Mutating a minibinder against an HD/PDEase domain protein

The starting design was a 64-residue helical minibinder that lay with its second and third helices against an HD/PDEase domain-containing protein from Pirellulaceae. Every structure and every effect on binding described here was predicted computationally, and none was measured.

Target: MDWDQDFGMLTAAVAKLHSGQVRKQSGVPYVIHPLQVVQRLSEWGIDRRQHRDTWTSALFHDAIEDTEATPDSLVPLIGEYATHLVVVLTFDPQQESKEAYLASFQDEGKTPIEAVVVKLADRFCNVEDFLRIDPNHAQSYFWKAKSVFNAFLSRQTEVASTFGSETTATIEQDLRRLENFVGEPR

Starting design: SKEIKALIEELRSQEGLTEDDKVMIDVFEDILEEFLEKNGGKDNEEEQRWLLPFFRRIWKIIKR

Co-folded model of the target and the binder:
């Protein structure tokens, strides 16, 4: 299969899954969020051809959490490893606390580095949305996202090994820039 | 809105579009139409100023 030629069809599938859903703060169609996340991965230099499962898991990262999709329904669409990443990215409050879920991203033995980077991009995009929509509360949201930023910081060697040192440096630069934008105390 | 229609026409007028490209443009159009419907037809200029450049950027990334 030519992966470059099926991204439109994958985007159509995820848009269909999220059909009718909106982002609470902005009211825009929900599927814009996974598109923002894949855009962020691209800006970090993560090549979709070399890192297809990372890109695909980002596109579908909320599918199990927010739609009727299941791991069994996703495997034939996105493959086993991308589905595994989506499962890792899915928070299930009946299985664990939010704190345990977020702490798991620091666990090198449990959580794949691709999932850490996707979760980081997810949190980054959410902070950027808050900066645009509700800047007075962006700092509070940034601090709530900090556990994932810290997972990246503690696992930088894995990020560099998997995605390259230039990507790692770009992510650091983006996190510093974002922190500067939210930096004013309330 | 006129700006949304202009963006979609701009994308569709490109040469060398694959079938997957055409599917992607159709998906972008559907998302932007859903945005307009949720707005009740009222202009939401802040979100539009943000969304239109965003779709241009994601298009360039996908085509790379």
């Amino acid at each position: 299969m030519d992966w470059d030629q099926d991204f439109g069809m994958l985007t159509a599938a995820v848009a269909k899954l999220h059909s009718g859903q909106v982002r609470k703060q902005s009211g825009v169609p929900y599927v814009i969020h996974p598109l923002q996340v894949v855009q962020r991965l691209s800006e970090w230099g993560i090549d979709r051809r070399q890192h297809r499962d990372t890109w695909t898991s980002a596109l579908f990262h909320d599918a199990i959490e927010d739609t009727e999709a299941t791991p069994d329904s996703l495997v034939p669409l996105i493959g086993e490893y991308a589905t595994h990443l989506v499962v890792v990215l899915t928070f299930d409050p009946q299985q664990e606390s939010k704190e345990a879920y977020l702490a798991s991203f620091q666990d090198e033995g449990k959580t794949p580095i691709e999932a850490v980077v996707v979760k980081l991009a997810d949190r980054f995009c959410n902070v950027e949305d808050f900066l645009r929509i509700d800047p007075n509360h962006a700092q509070s949201y940034f601090w709530k996202a900090k556990s994932v930023f810290n997972a990246f910081l503690s696992r930088q060697t894995e990020v560099a090994s998997t995605f390259g040192s230039e990507t790692t440096a770009t992510i650091e630069q983006d996190l510093r820039r974002l922190e500067n934008f939210v930096g004013e105390p309330r | 809105s006129k700006e949304i229609k202009a963006l979609i026409e701009e994308l569709r007028s490109q040469e060398g579009l694959t079938e997957d490209d055409k599917v992607m443009i159709d998906v972008f159009e559907d998302i932007l139409e859903e945005f307009l419907e949720k707005n009740g037809g009222k202009d939401n200029e802040e979100e539009q100023r943000w969304l239109l450049p965003f779709f241009r950027r994601i298009w360039k990334i996908i085509k790379r």

On the binder's second helix, Asp20 hydrogen-bonded to the backbone of target Phe7, Gly8 and Met9, while Val23, Met24 and Val27 lined the same target helix. Binder Ile31, Glu34 and Phe35 gathered around target Pro29. From the third helix, Trp50, Leu51, Phe54 and Phe55 surrounded target Ile32, Glu47 formed a salt bridge with target Arg132, and Ile58, Ile61 and Ile62 continued the nonpolar face. Each mutant was compared with the parent, the best design up to that point.

1. With alanine in place of Val23 and valine in place of Phe35, the mutant ranked level with the parent. Ala23 only grazed target Gly8, and Val35 kept target Pro29 but gave up Val28. Binder Glu47 also lost its salt bridge, while Arg64 gained a hydrogen bond to target Ser42. Both nonpolar side chains could apparently shrink at little net cost.

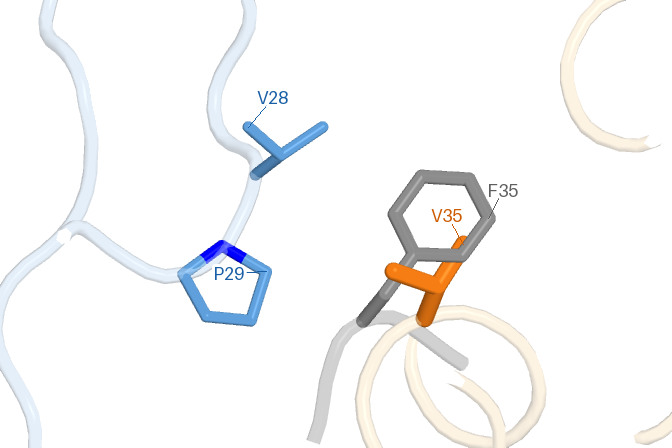
Valine in place of binder Phe35 near target Val28 and Pro29, with the old side chain gray, the new one orange and target residues blue. Dashes in these pictures mark polar contacts in a single prediction; the text goes by what most predictions agree on, which may be fewer bonds.

2. Leucine in place of Met24 and glutamine in place of Glu34 left the ranking essentially unchanged. The branched leucine held target Phe7 and Gly8 and added Thr11. Gln34 lost the hydrogen bond to the backbone of target Gly20 and most of its contact with Pro29. Either both changes were minor or they offset each other.

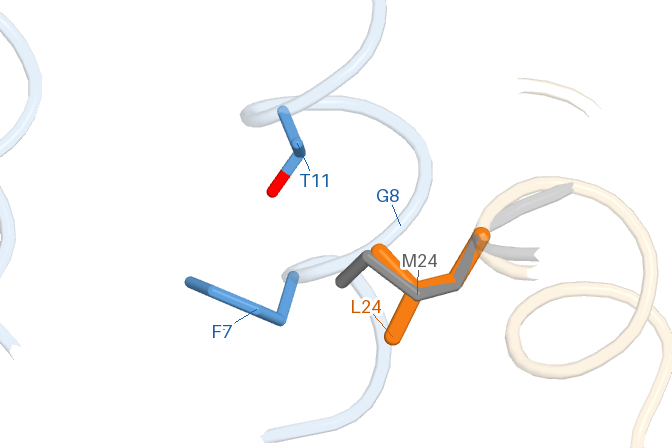
Leucine in place of binder Met24, with target Phe7, Gly8 and Thr11.

3. A mutant with glycine in place of Asp20 and glutamate in place of Trp50 ranked far worse. Lacking a side chain, Gly20 lost the hydrogen bonds to target residues 7 to 9. Glu50 stayed against target Arg132 but no longer covered Ile32 or Gln36. Both helices thus gave up contacts together, and the cost could not be assigned to either.

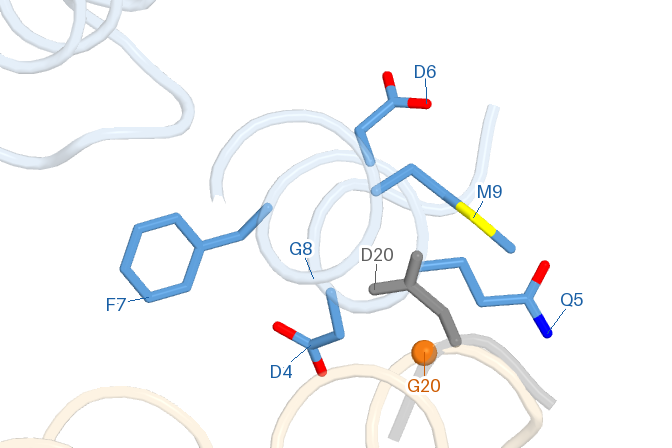
Glycine in place of binder Asp20, beside target Asp4 through Met9.

4. Methionine in place of Glu34, with tyrosine in place of Arg57, also ranked far worse. Met34 traded target Gly20 and Pro29 for Gly27 and Val28, and Tyr57 reached target Gln39 and hydrogen-bonded to Ser42. However, the binder settled in a different position, with Asp20 leaving target Gln5, Asp6 and Phe7 for Ala12 and Lys16. The new contacts seemed a poor exchange for the original seating.

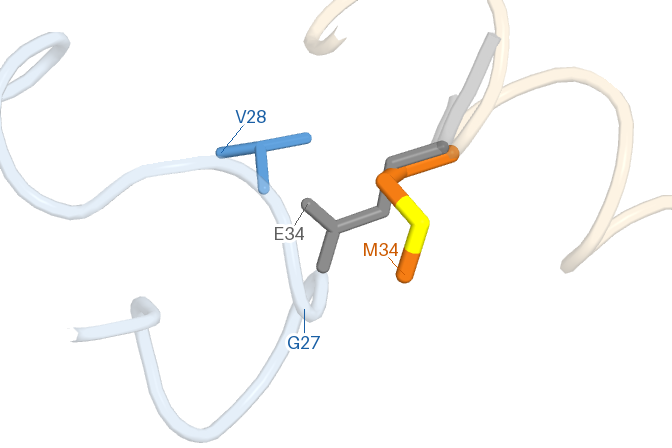
Methionine in place of binder Glu34 near target Gly27 and Val28, with the old binder overlaid on the new pose.

5. The ranking was far worse with proline in place of Val23 and lysine in place of Glu34. Pro23 had no lasting contact with the target, and Lys34 merely brushed target Ser19. Binder Asp20 lost its hydrogen bonds to target Phe7 and Gly8. Proline lacks a backbone NH and may have distorted this end of the helix, though the charge reversal could also have contributed.

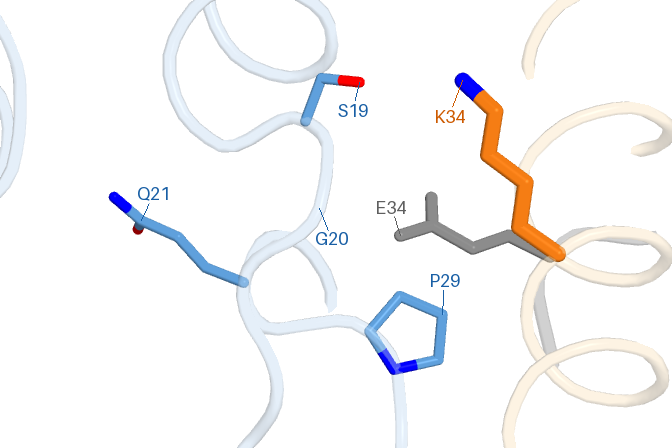
Lysine in place of binder Glu34, with target Ser19, Gly20, Gln21 and Pro29.

6. Aspartate in place of Trp50 and glutamine in place of Arg64 ranked on a par with the parent. Asp50 exchanged the large ring's packing against target Ile32, Gln36 and Arg132 for a salt bridge to that arginine. Gln64 kept the hydrogen bond to target Arg49, which needed only the binder's backbone. The tryptophan therefore appeared replaceable.

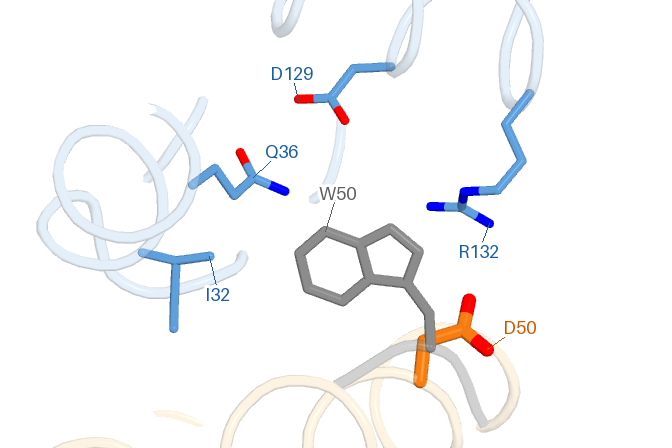
Aspartate in place of binder Trp50, with target Ile32, Gln36, Asp129 and Arg132.

7. Tryptophan in place of Ile31 and methionine in place of Leu51 gave a mutant that ranked far worse. Trp31 touched target Val28, Pro29 and Ile32 but lost target Val31, and Met51 came away from Ile32. The binder moved, and its Asp20 lost the bond to target Phe7. The indole may have been too bulky for this central position.

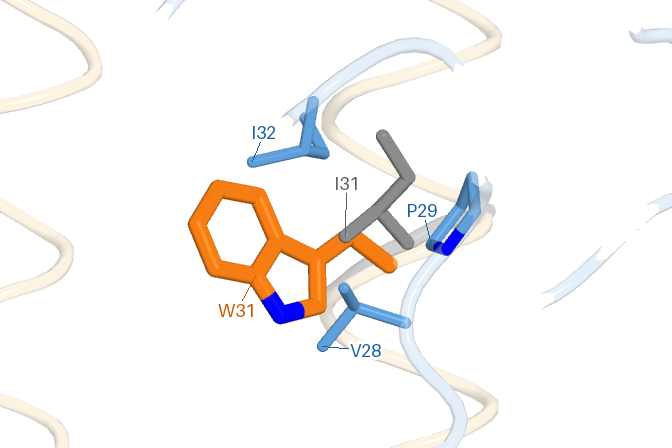
Tryptophan in place of binder Ile31 near target Val28, Pro29 and Ile32, with the old binder overlaid on the new pose.

8. Leucine in place of Met24 and methionine in place of Leu51 ranked neither better nor worse. Leu24 again added target Thr11, and Met51 kept target Ile32 while reaching Val28. Since the flexible methionine was tolerated here, the tryptophan became the likelier cause of the drop in mutant 7.

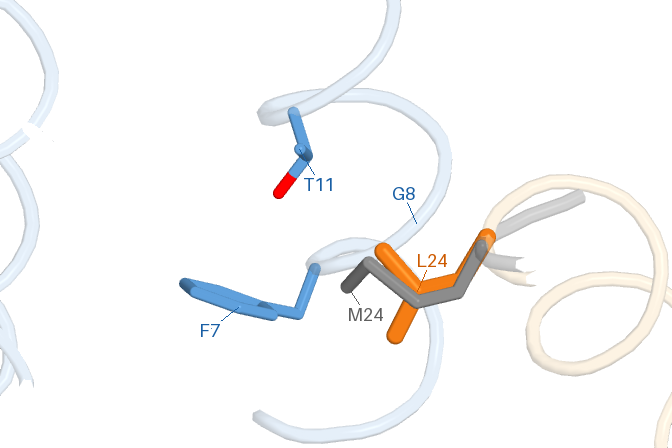
Leucine in place of binder Met24, beside target Phe7, Gly8 and Thr11.

9. Combining leucine in place of Met24 with glutamate in place of Pro53 ranked better. Leu24 covered target Phe7, Gly8 and Thr11, and binder Leu51 gained target Val28. Position 53 made no regular contact before or after. As Leu24 had brought no gain in two earlier pairings, removing a proline from the third helix plausibly helped, although that mutation was never tested alone. This mutant became the parent.

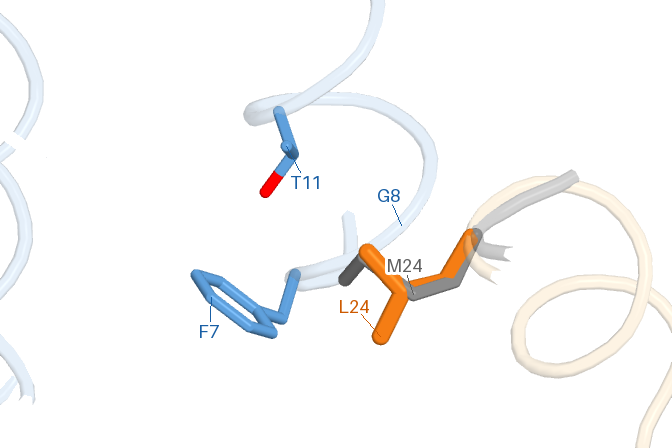
Leucine in place of binder Met24, shown with target Phe7, Gly8 and Thr11.

10. Lysine in place of Leu24 and phenylalanine in place of Leu51 ranked far worse than the new parent. Lys24 kept target Phe7 and Gly8 but lost Thr11, while Phe51 met the same Val28 and Ile32 as the leucine had. Such small contact changes did not explain the fall. A charge on a nonpolar patch, or a rigid ring in a tight space, might have been responsible.

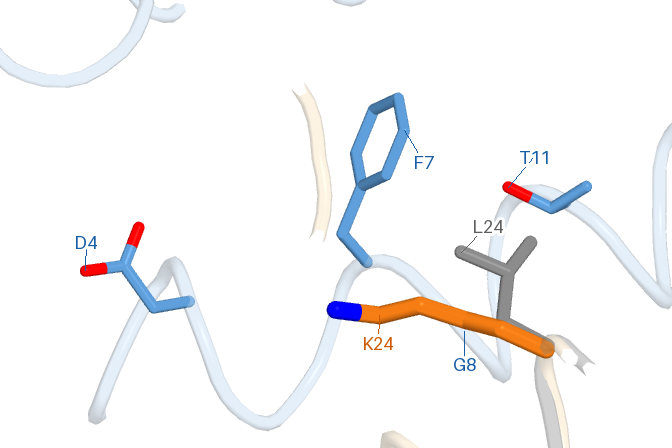
Lysine in place of binder Leu24, with target Asp4, Phe7, Gly8 and Thr11.

11. The ranking held steady with valine in place of Ile31 and glutamate in place of Trp50. The smaller valine still reached target Pro29, Val31 and Ile32. Glu50 no longer engaged the target, and binder Glu47 lost its salt bridge to Arg132, suggesting that this edge of the interface contributed little.

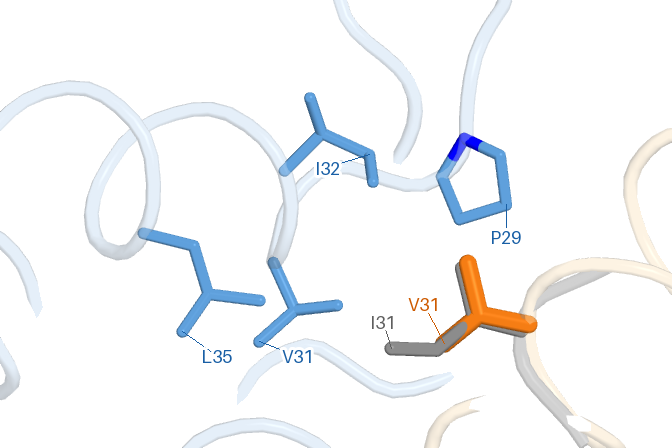
Valine in place of binder Ile31, with target Pro29, Val31, Ile32 and Leu35.

12. Tyrosine in place of Ile62 and glutamine in place of Arg64 ranked much like the parent. Tyr62 retained target Phe7 and the backbone hydrogen bond to target Arg48, and it now also lay against that arginine. Gln64 all but lost target Arg49. The end of the helix seemed to have room for a ring, without clear benefit.

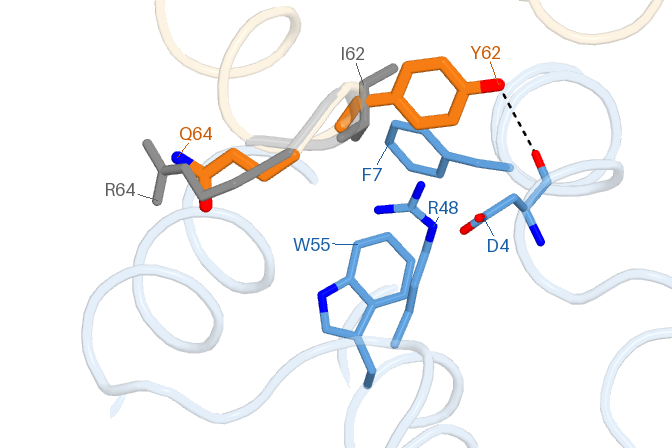
Tyrosine in place of binder Ile62 and glutamine in place of Arg64, with target Asp4, Phe7, Arg48 and Trp55.

13. Leucine in place of both Val23 and Glu47 made no real difference to the rank. Leu23 extended from target Gly8 to Met9 and Ala12. Leu47 kept target Val28 but could not form the salt bridge to Arg132. Once more that bridge looked dispensable, unless the added packing made up for it.

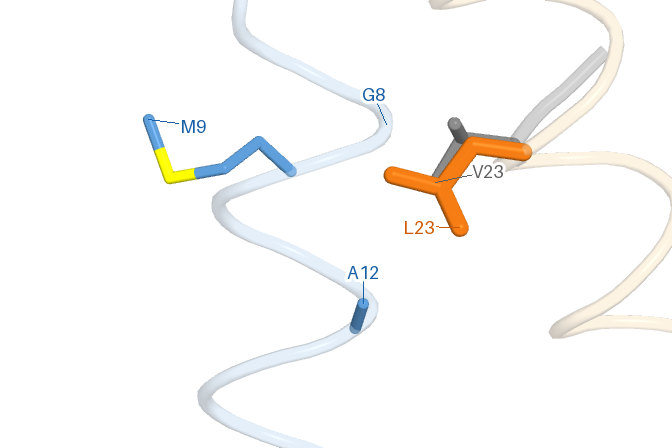
Leucine in place of binder Val23, with target Gly8, Met9 and Ala12.

14. A mutant with valine in place of Ile31 and isoleucine in place of Gln48 ranked better. Binder Val31 kept target Pro29 and Ile32 but lost target Val31, and neither residue at position 48 held a contact with the target. Binder Phe35 gained target Gly27 and Ile62 gained target Arg48, while Val27 lost target Thr11. These shifts offered no clear explanation, though Ile48 may have steadied the binder's own fold. Both mutations passed into the next parent.

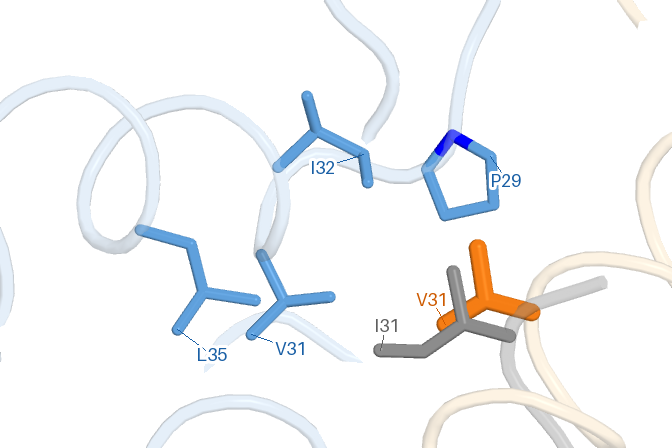
Valine in place of binder Ile31, beside target Pro29, Val31, Ile32 and Leu35.

15. Tyrosine in place of both Glu47 and Phe54 ranked far worse. Tyr47 lost target Val28 and scarcely reached Arg132. Tyr54 hydrogen-bonded to target Gln39 and the backbone of Leu35 and Gln36, but let go of Ile32. Its hydroxyl may have drawn the ring off that nonpolar residue, though Tyr47 could share the cost.

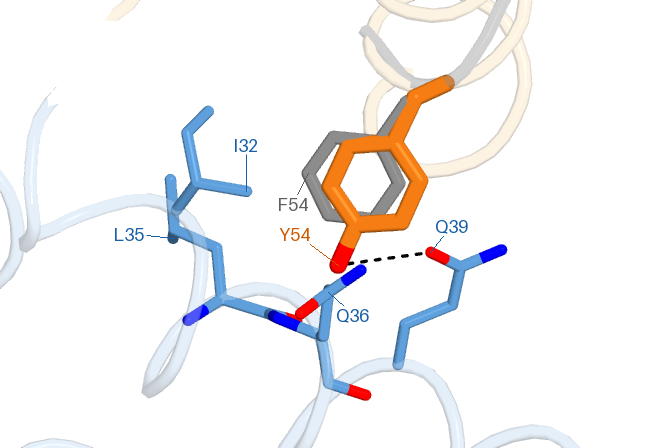
Tyrosine in place of binder Phe54, with target Ile32, Leu35, Gln36 and Gln39.

16. With glycine in place of Asp20 and valine in place of Phe35, the mutant ranked alongside the parent. Gly20 again lost the hydrogen bonds to target residues 7 to 9. Val35 kept target Val28 and Pro29, and binder Lys38 gained a bond to the backbone of target Ser26. Both mutations of mutant 3 had now been tolerated separately, so that drop probably reflected their combination or the earlier parent.

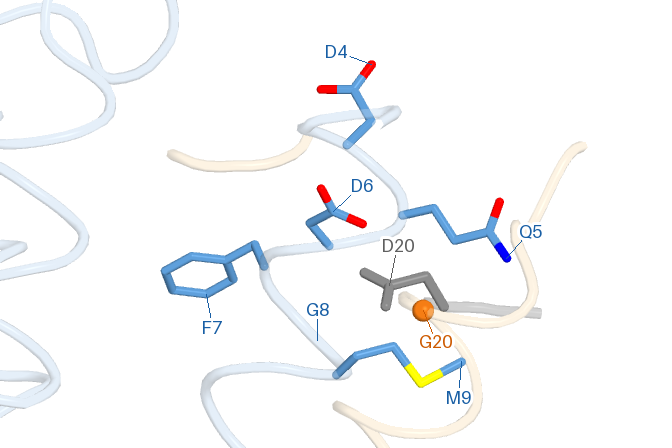
Glycine in place of binder Asp20, with target Asp4 through Met9.

17. Lysine in place of Val27 and glutamate in place of Ile62 ranked far worse. The complex could not be modelled reliably, leaving the new contacts unknown. In the parent, Val27 had rested on target Ala12, and Ile62 on target Phe7 and Arg48. Charges on these largely nonpolar surfaces would be costly to shield from water, a possible reason for the result.

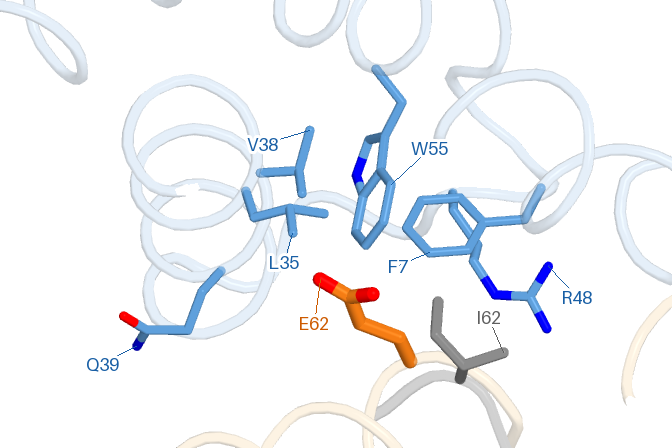
Glutamate in place of binder Ile62, overlaid on the parent's pose, with target Phe7, Leu35, Val38, Gln39, Arg48 and Trp55.

18. Serine in place of Leu24 and tyrosine in place of Leu51 ranked worse. Ser24 hydrogen-bonded to the backbone of target Gly8 but lost Thr11. Tyr51 kept target Val28 and Ile32 and bonded to Arg132, while binder Glu47 lost Val28 and its salt bridge. As in mutant 10, a polar residue at 24 came with a ring at 51, so their effects could not be separated.

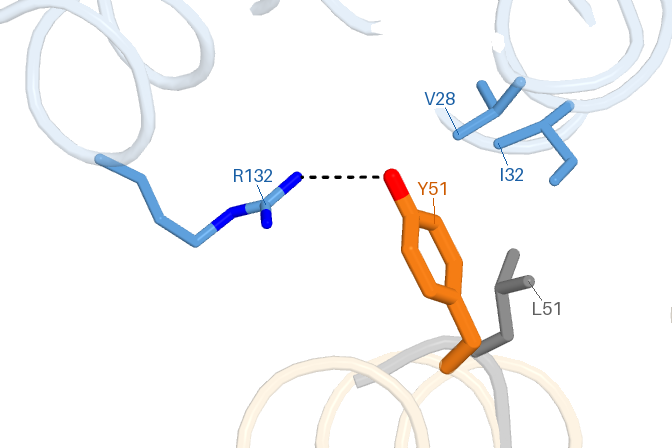
Tyrosine in place of binder Leu51, with target Val28, Ile32 and Arg132.

Mutant 14 was the best overall and ranked better than the start, with a confidently predicted interface. It carried leucine in place of Met24, valine in place of Ile31, isoleucine in place of Gln48 and glutamate in place of Pro53.

Final design: SKEIKALIEELRSQEGLTEDDKVLIDVFEDVLEEFLEKNGGKDNEEEIRWLLEFFRRIWKIIKR

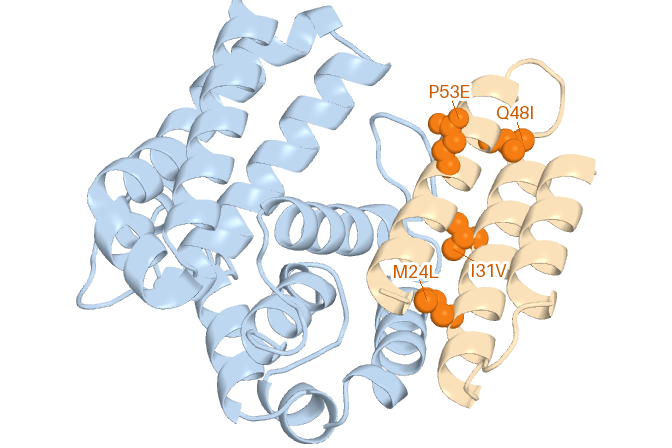
The final complex, with the target pale blue, the binder pale orange and side chains that differ from the start as orange spheres.

The predictions favored a nonpolar face spanning target Phe7 to Ala12, Val28, Pro29, Ile32 and Leu35. On the binder, that meant leucine or methionine at 24 and 51, valine at 27, valine or isoleucine at 31, phenylalanine at 54 and 55, and isoleucine at 58, 61 and 62, where tyrosine also fitted at 62. Positions 55, 58 and 61 were never varied. Both gains included a mutation away from the interface, at 53 or 48, suggesting that the binder's own structure mattered too.

Positions 23 and 35 accepted smaller nonpolar residues. The contacts of Asp20, Glu47 and Trp50 could each be spared, but losing Asp20 and Trp50 together was disfavored. Although mutations always came in pairs, the predictions argued against proline at 23, charged or polar residues at 24, charges at 27 and 62, rings at 31 and 51, tyrosine at 54, and new contacts gained by shifting the binder from its seat.